Student: The target is the tryptophan synthase alpha chain, and the binder is a nanobody.
Target sequence: MNRYQETFKRLSCLKEGCFIPFVVLGDPSLETSIKIIETLIKSGADALEIGIPFSDPLADGPTVQKSNLRALSKNNTFFEYFKILKQLRKKNKKLPIGILIYANLVYNQGIDNFYFQCFNSGLDSVLIADVPIEESKIFYNIANKYKINPIFICPPDADADFLYKISLYAQGFIYVLSRPGVTGIKNNTIALPRDFINKIKKYNSVPLLQGFGISNPKQIKEAISSGLSGVICGSAIINIIEKYLNQEKKMIKEIKKFTHLLKLSTKLE
Starting nanobody: EVQLVESGGGLVQTGDSLRLSCAASGSTLRILVMAWFRQAPGKQRELVARVFIDGNTNYADFAKVRFTISRDTAKQTVYLQMSSLRPEDTAVYYCAVVVDGDPYWGQGTQVTVSS

Backbone model:
Amino acid sequence: MNRYQETFKRLSCLKEGCFIPFVVLGDPSLETSIKIIETLIKSGADALEIGIPFSDPLADGPTVQKSNLRALSKNNTFFEYFKILKQLRKKNKKLPIGILIYANLVYNQGIDNFYFQCFNSGLDSVLIADVPIEESKIFYNIANKYKINPIFICPPDADADFLYKISLYAQGFIYVLSRPGVTGIKNNTIALPRDFINKIKKYNSVPLLQGFGISNPKQIKEAISSGLSGVICGSAIINIIEKYLNQEKKMIKEIKKFTHLLKLSTKLE
Amino acid sequence: EVQLVESGGGLVQTGDSLRLSCAASGSTLRILVMAWFRQAPGKQRELVARVFIDGNTNYADFAKVRFTISRDTAKQTVYLQMSSLRPEDTAVYYCAVVVDGDPYWGQGTQVTVSS
Repeated sequence: MNRYQETFKRLSCLKEGCFIPFVVLGDPSLETSIKIIETLIKSGADALEIGIPFSDPLADGPTVQKSNLRALSKNNTFFEYFKILKQLRKKNKKLPIGILIYANLVYNQGIDNFYFQCFNSGLDSVLIADVPIEESKIFYNIANKYKINPIFICPPDADADFLYKISLYAQGFIYVLSRPGVTGIKNNTIALPRDFINKIKKYNSVPLLQGFGISNPKQIKEAISSGLSGVICGSAIINIIEKYLNQEKKMIKEIKKFTHLLKLSTKLE
Repeated sequence: EVQLVESGGGLVQTGDSLRLSCAASGSTLRILVMAWFRQAPGKQRELVARVFIDGNTNYADFAKVRFTISRDTAKQTVYLQMSSLRPEDTAVYYCAVVVDGDPYWGQGTQVTVSS
């Protein structure tokens, strides 16, 4: 049983939803980014989703794009990022750790070498942000070779053929978008229809997590009550980083308070 | 070309057990995933269970207690042991596999559970 399966089993027994914060590694700096991640873990994160900085993060919204630019301005190397991820694994044996990365970075490392580094660093999953499931064959095969869970995005307008494919390939969790297949449109208030969630569940036994637009307790409670296993929260946390860039102690304090509040919102009453 | 042959379906009574099998044929197959789906009359096809090459398994909620998936890598065969069968388990059961990242489907085998 992998770390995701163990985590979701434990949360089900506790009657809690899974809370996964997303941050870009190296924003605002490597040193502060490590403190932010440690704070997220201590404040209730059940798993982590970590973005590897990229110059053209077109699948991400403006808040996350600015985070990528801040991280890139520090000129950190791919080696330095993976050194930190390996240290994070050493300190956290049971925590699921996934990365979000763009395909060009994977190609630049060599696909096999990239997944070997993920394995060697103790990562649990990879989401390749700009590769749809139809184009994922080589990544999927190599991810399975190194026992890295391939994370796939399910659009809310997925047809039956898509749902059959994702049901065969998906591992770890499925990242469910809250808006139909339109990149670049931001809406923080959209709840997924319960009928669609139930449809995905008939095709899949892998937990469903809602991404994009999660920013407050009400949205989390609605997601969990609708049958989702949890949520992924990125832009709201990154906004706190941006707001307090020059006030590290206040930044950490606000992230702690916000993360704790959102994790408490996943508990079923 | 990968070919899948399901067997073991049939008519049974409530409370009975059945074992479905699906043999995959094709030269030098490395099958990453083997799975069972089912489709009841008038309903969507749904996942029952799947098993990976490393032995890791996933089950639909309705299957977790009563059904067991297993694979025999040497025979390239996947099994579904079904116990405590109920009328709502009546469906066509489909085998599916992933070979080199490509999915393949069987023709299905009928399971009918009478009251």
Where does the nanobody sit, and how should I read the results?

Tutor: Numbering runs straight along each chain, so it may differ from standard antibody schemes. The site is mostly helical: target residues Lys137 to Lys145, Asp161 to Tyr169, and Lys202 with Tyr203, plus Gln5. Nearby loops add Asn2, Lys147, Ala170, Gln171 and Asn204 to Val206. In the starting model, the binder's Arg50 side chain hydrogen-bonds to the backbone of Ser167, Leu168 and Ala170, its Asp102 forms a salt bridge with Lys137, and its framework residues Phe37 and Arg45 to Leu47 cover Tyr164, Ser167, Leu168 and Lys202 to Asn204. Both the structures and the effects on binding are computed, so take each effect as a prediction, not a measurement.

Student: Trial 1 combines N56G and N58P, both in CDR2. What do the asparagines do?

Tutor: Asn56 hydrogen-bonds to the target's Gln5, while Asn58 only grazes Gln5 and Ser205. The pair is expected to reduce affinity, so the parent stays as it is. Gly56 and Pro58 keep only slight contact, with Gln5 and Ser205 respectively. Arg50 also loses its bond to Leu168, and Glu46 its contact with Lys202. Neither new residue has a side chain that can hydrogen-bond, which may contribute.

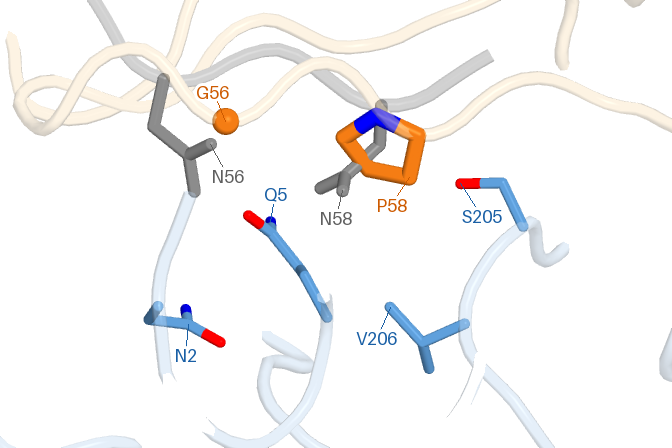
Close-up of N58P and N56G, with the old side chains in gray, the new ones in orange, and target residues Asn2, Gln5, Ser205 and Val206 in blue. Throughout, dashed lines are the polar contacts of just the one model drawn; the description keeps to bonds found in a majority of the models.

Student: Trial 2 makes L32Q in CDR1 and D54W in CDR2. What is there beforehand?

Tutor: Leu32 skims Tyr140 and Asn141, and Asp54 has no lasting contact with the target. The double mutant is expected to be a stronger binder and becomes the parent, carrying both mutations. Gln32 now lies against Tyr140 and hydrogen-bonds to Asn141. The Trp54 side chain bonds to the backbone of Asn144 and covers Lys145 and Lys147. Replacing an acid with a large aromatic plausibly adds contact area, but the two effects aren't separated. Asn56 loses its bond to Gln5 here, so that bond doesn't seem essential.

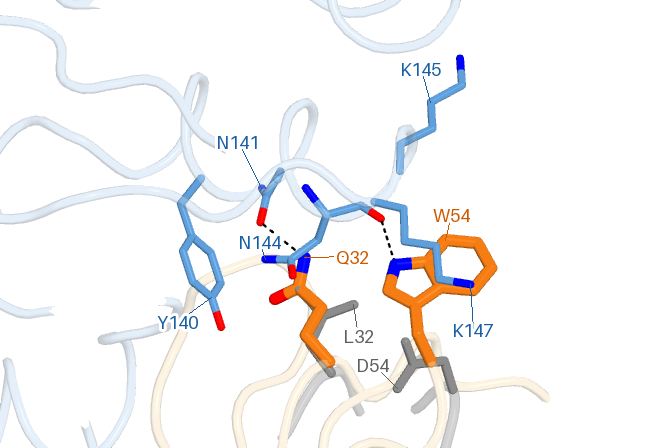
Close-up of L32Q and D54W, with target residues Tyr140, Asn141, Asn144, Lys145 and Lys147.

Student: Trial 3 has four mutations: R50N and N58S in CDR2, D102H and P103A in CDR3. What is at stake?

Tutor: Arg50 bonds to the backbone of Ser167 and Ala170, and Asp102 pairs with Lys137. Asn58 and Pro103 make only light contact, Asn58 with Gln5, Ser205 and Val206, Pro103 with Leu168 and Tyr169. Together the changes are predicted to destabilize the complex severely, and the parent is kept. The model finds no reliable placement for the variant, so there are no new contacts to read. Histidine lacks aspartate's negative charge, a likely handicap beside a lysine, though four changes share the blame.

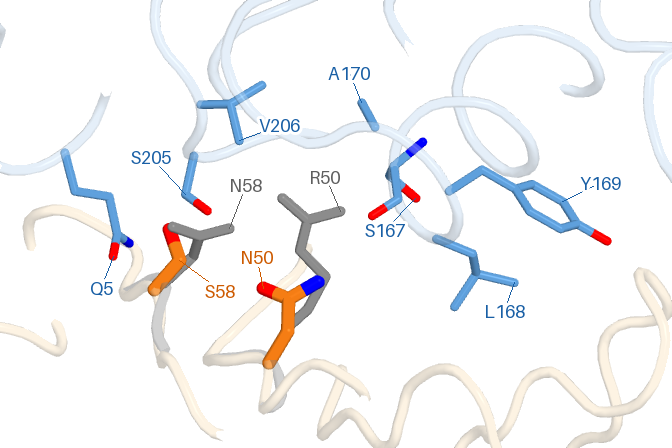
Close-up of R50N and N58S, the variant laid onto the earlier design's pose, with target residues Gln5, Ser167, Leu168, Tyr169, Ala170, Ser205 and Val206.

Student: Trial 4 pairs Q32I with N58Q. Could a greasy residue work at 32?

Tutor: Gln32 touches Tyr140 and hydrogen-bonds to Asn141; Asn58 still makes only slight contact. The pair is computed to be strongly unfavorable, and the parent stands. Again no dependable pose emerges. Isoleucine can't replace the hydrogen bond, but neither could the original Leu32, so the contacts don't explain so large a drop.

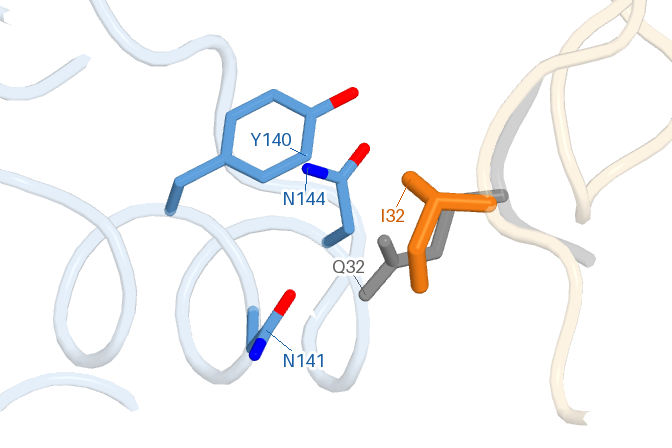
Close-up of Q32I, with target residues Tyr140, Asn141 and Asn144.

Student: Trial 5 tries N56H in CDR2 and G101V in CDR3. What does a glycine contribute?

Tutor: Its backbone does the work, hydrogen-bonding to Asn141 and Tyr169. Asn56 merely brushes Asn2, Gln5 and Gln171. The double mutant is expected to be a far weaker binder, so neither change is kept. The modelled binding mode is too uncertain to give new contacts. Valine adds bulk where glycine has no side chain, which may not fit so close to the target, though N56H could also contribute.

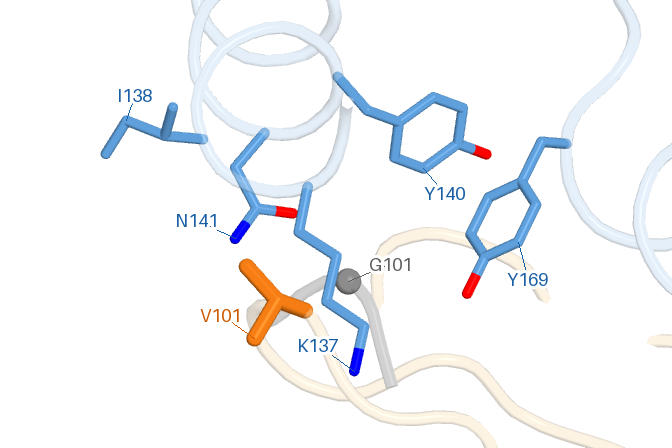
Close-up of G101V, with target residues Lys137, Ile138, Tyr140, Asn141 and Tyr169.

Student: Trial 6 puts phenylalanine at two CDR2 positions, R50F and W54F. What would be replaced?

Tutor: Two side chains that hydrogen-bond to the target's backbone: Arg50 to Ser167 and Ala170, Trp54 to Asn144. Trp54 also rests on Lys145 and Lys147. The change is expected to reduce affinity drastically, and the parent is unchanged. The prediction doesn't settle on a trustworthy pose. Phenylalanine's side chain can't form ordinary hydrogen bonds, so both links would probably go.

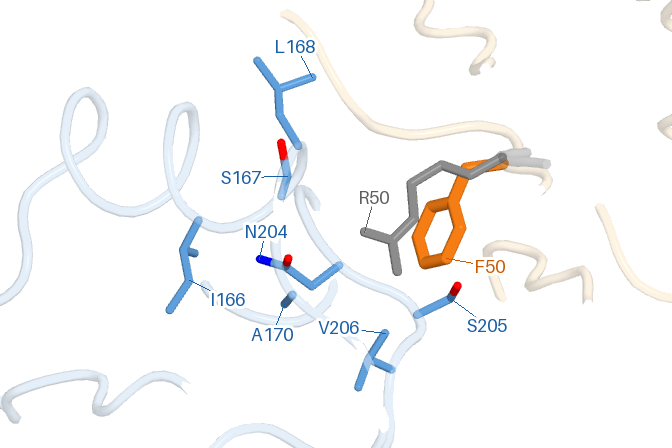
Close-up of R50F, with target residues Ile166, Ser167, Leu168, Ala170, Asn204, Ser205 and Val206.

Student: Trial 7 combines R50N with D102S. Are both charged residues contacting the target?

Tutor: Yes: Arg50 through its bonds to the backbone of Ser167 and Ala170, Asp102 through its salt bridge with Lys137. Losing both is predicted to destabilize the complex greatly, and the parent remains. No pose is reliable enough to describe. Both replacements are uncharged and asparagine is shorter than arginine, so the likely cost is in charge and reach; the trial can't say which matters more.

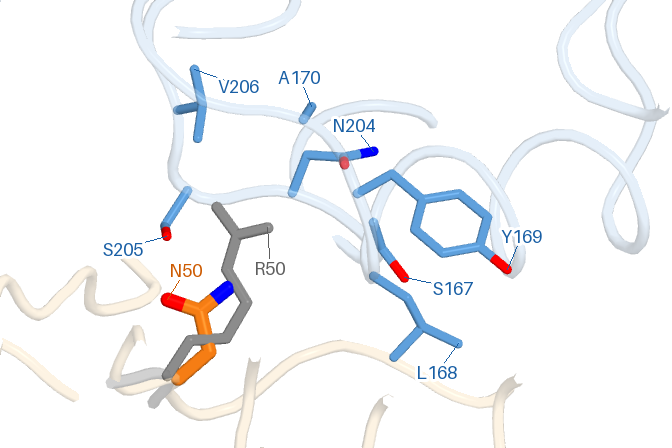
Close-up of R50N, with target residues Ser167, Leu168, Tyr169, Ala170, Asn204, Ser205 and Val206.

Student: Trial 8 makes W54L and D102I. Would plain hydrophobic residues do?

Tutor: They'd replace Trp54, which bonds to the Asn144 backbone and covers Lys145 and Lys147, and Asp102, the partner of Lys137. The pair is computed to be highly unfavorable and isn't carried forward. The model can't place this variant with confidence either. Isoleucine can't pair with a lysine's charge, and leucine can't hydrogen-bond through its side chain, so polar links are probably missed at both positions.

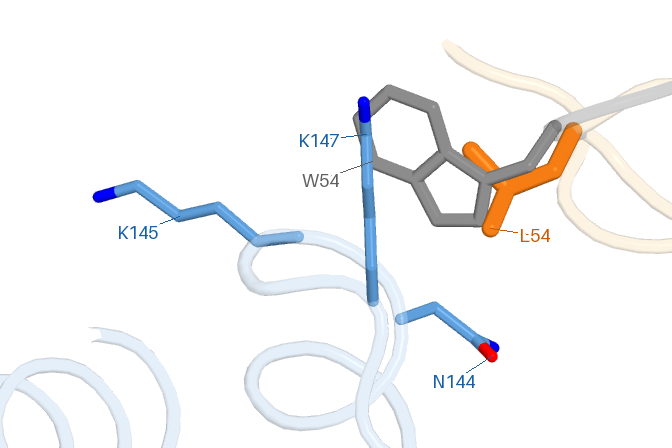
Close-up of W54L, with target residues Asn144, Lys145 and Lys147.

Student: Trial 9 stays within CDR3, with V98I and D102S. Isn't that gentler?

Tutor: On paper, yes. Val98 lies against Tyr140, Leu168 and Tyr169, and Asp102 holds its salt bridge with Lys137. Even so, the variant is expected to be a much weaker binder, and the parent stays. This time the contacts are readable: Ile98 touches the same three residues, Ala96 gains contact with Leu168, and Ser102 keeps a hydrogen bond to Lys137. The visible loss is the charge pairing, which is the likelier cause, though V98I isn't cleared.

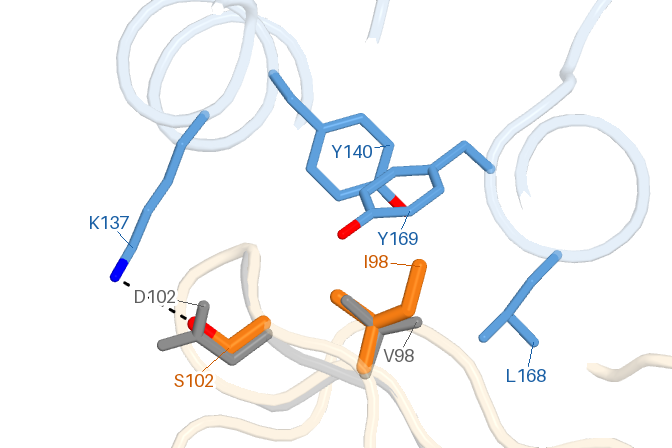
Close-up of V98I and D102S, with target residues Lys137, Tyr140, Leu168 and Tyr169.

Student: Trial 10 changes two CDR2 neighbors to leucine, F52L and I53L. What do they touch?

Tutor: Phe52 sits against Gln171, and Ile53 just reaches Asn144. The double change is computed to be favorable, so both leucines enter the parent. Leu52 keeps the contact with Gln171, and Leu53 now lies firmly against Asn144. In the framework, Gln44 and Leu47 both gain contact with Tyr203. Leucine's different shape may let position 53 meet Asn144 more fully, but the trial doesn't separate the two mutations.

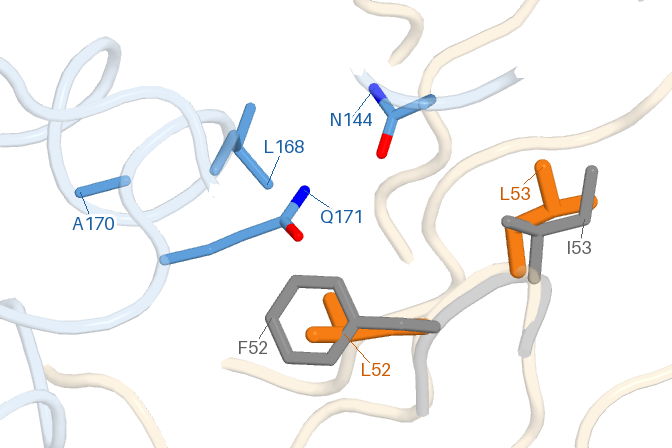
Close-up of F52L and I53L, with target residues Asn144, Leu168, Ala170 and Gln171.

Student: Trial 11 makes four CDR2 mutations: R50I, L52N, W54I and N58I. What does the parent have there?

Tutor: Arg50 bonds to the backbone of Ser167, Leu168 and Ala170. Leu52 touches Gln171, Trp54 bonds to the Asn144 backbone and rests on Lys147, and Asn58 has marginal contact. The set is expected to reduce affinity severely; the parent is retained. No credible arrangement is predicted. Isoleucine at 50 and 54 can't supply side-chain hydrogen bonds, a probable part of the loss.

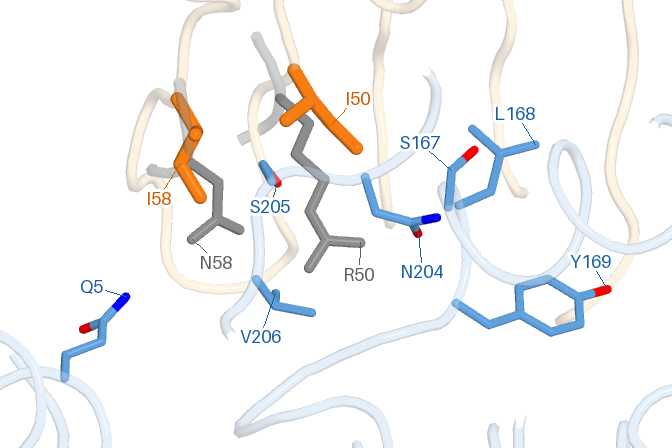
Close-up of R50I and N58I, with target residues Gln5, Ser167, Leu168, Tyr169, Asn204, Ser205 and Val206.

Student: Trial 12 rewrites much of CDR3: V98S, D100Y, G101P and D102T. What are the old contacts?

Tutor: Val98 covers Tyr140, Leu168 and Tyr169. The backbones of Asp100 and Gly101 bond to Asn141, Gly101's also to Tyr169, and Asp102 pairs with Lys137. The rewrite is predicted to destabilize the complex badly, leaving the parent in place. Yet Tyr100 gains plenty: a bond to the Ile133 backbone and contact with Ser136, Lys137, Tyr140 and Tyr169. Ser98 bonds to Tyr140, and Pro101 keeps only the Tyr169 bond. Thr102 has no charge to pair with Lys137, which may outweigh the gains. Contact count alone is a poor guide.

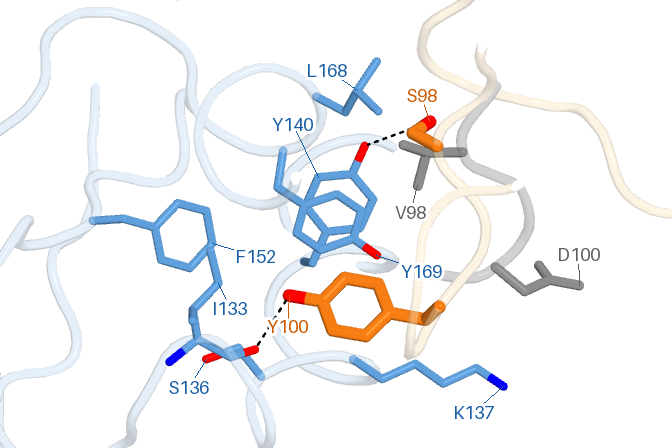
Close-up of D100Y and V98S, the old binder laid onto the new pose, with target residues Ile133, Ser136, Lys137, Tyr140, Phe152, Leu168 and Tyr169.

Student: Trial 13 tests L53Y with G101P. What might they disturb?

Tutor: Leu53 rests on Asn144, and the Gly101 backbone bonds to Asn141 and Tyr169. The pair is expected to be a far weaker binder, and the parent holds. The pose is again unresolved. Proline is bulkier and more rigid than glycine, which may not suit this close-fitting stretch, but L53Y can't be ruled out as a cause.

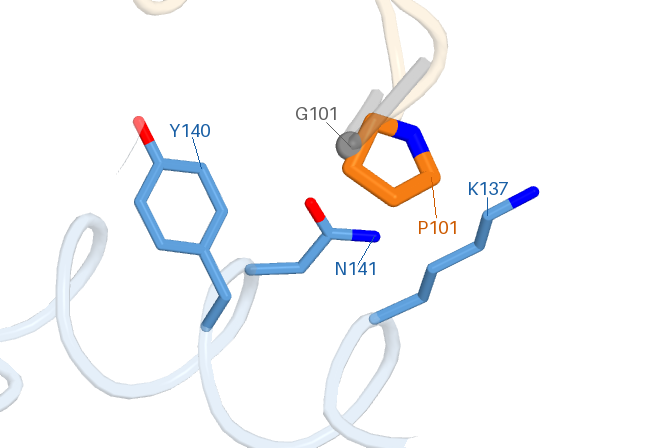
Close-up of G101P, with target residues Lys137, Tyr140 and Asn141.

Student: Trial 14 makes I31F, V33A and M34A in CDR1 and P103Y in CDR3. Do these positions matter?

Tutor: Only lightly so far. Ile31 and Met34 have no steady target contact, Val33 grazes Tyr140 and Leu168, and Pro103 grazes Leu168 and Tyr169. The set is predicted to stabilize the complex, and all four mutations join the parent. Tyr103 now lies across Lys165, Leu168 and Tyr169, Ala96 touches Leu168, and Asp100 gains a further hydrogen bond to Asn141. The three CDR1 changes add no direct contact. Tyrosine's large aromatic side chain is a plausible contributor, not a proven one.

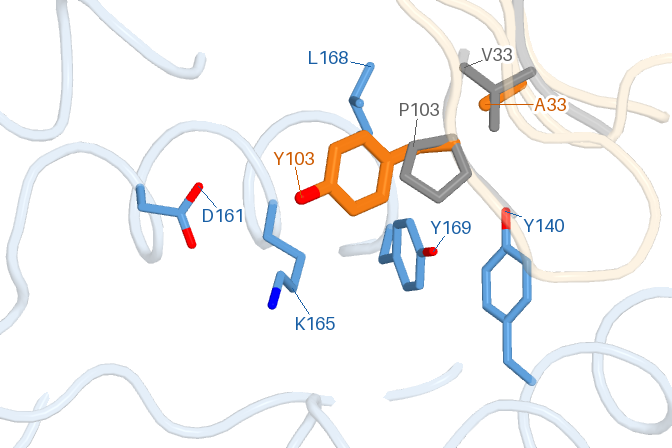
Close-up of P103Y and V33A, with target residues Tyr140, Asp161, Lys165, Leu168 and Tyr169.

Student: Trial 15 makes R50S and L53F in CDR2. What does the parent stand to lose?

Tutor: Arg50's bonds to the backbone of Ser167, Leu168 and Ala170, and Leu53's contact with Asn144. The variant is expected to reduce affinity sharply, so the parent is unchanged. Phe53 still meets Asn144, but Ser50 only skims Leu168, and Trp54 loses its bond to the Asn144 backbone. Ala33, Ala35 and Leu52 shift onto Leu168 without rescuing the prediction. Serine is probably too short to replace arginine.

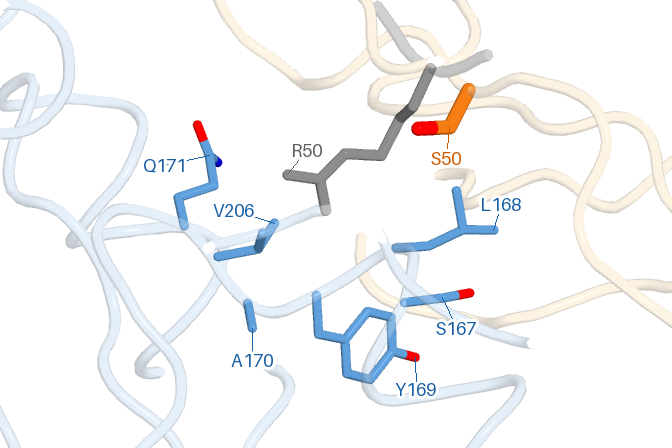
Close-up of R50S, with target residues Ser167, Leu168, Tyr169, Ala170, Gln171 and Val206.

Student: So which design is best overall?

Tutor: The parent from trial 14, which combines the mutations of trials 2, 10 and 14. It is predicted to bind far more strongly than the start.
Final nanobody: EVQLVESGGGLVQTGDSLRLSCAASGSTLRFQAAAWFRQAPGKQRELVARVLLWGNTNYADFAKVRFTISRDTAKQTVYLQMSSLRPEDTAVYYCAVVVDGDYYWGQGTQVTVSS

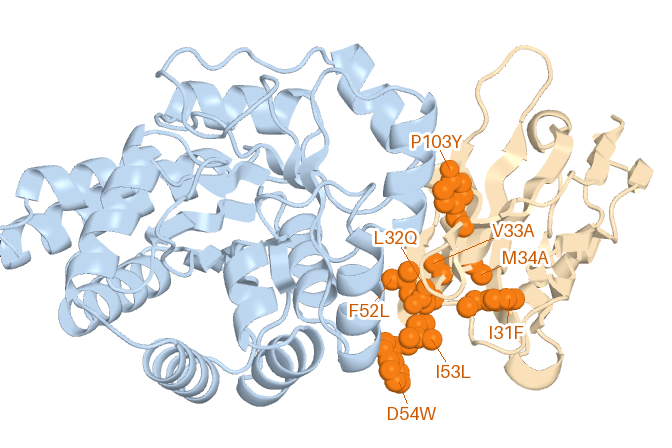
The whole final complex, with the target in pale blue, the binder in pale orange, and the side chains that differ from the start as orange spheres.

Student: What does this target want from a binder?

Tutor: The predictions favor a long, positively charged arginine at 50, reaching the backbone around Ser167 to Ala170, and a negatively charged aspartate at 102, facing Lys137. Every trial that replaces either is much worse, though always alongside other changes. They also favor glycine at 101, where valine and proline both accompany large losses, and tryptophan at 54, where phenylalanine, leucine and isoleucine do.

Leucine at 53, glutamine at 32 and a broad aromatic at 103 look helpful, but each arrives with partners, so none has earned sole credit. Val98 offers a useful hydrophobic surface; its replacements were tried only with Asp102 also changed. Asn56 and Asn58 touch the target lightly, yet no replacement tried there comes out ahead. The framework contacts with Tyr164 and Lys202 to Asn204 were never varied, so their importance is untested.

What to avoid, then, is giving up the charges at 50 and 102, adding bulk at 101, or trading established polar links for extra contact elsewhere.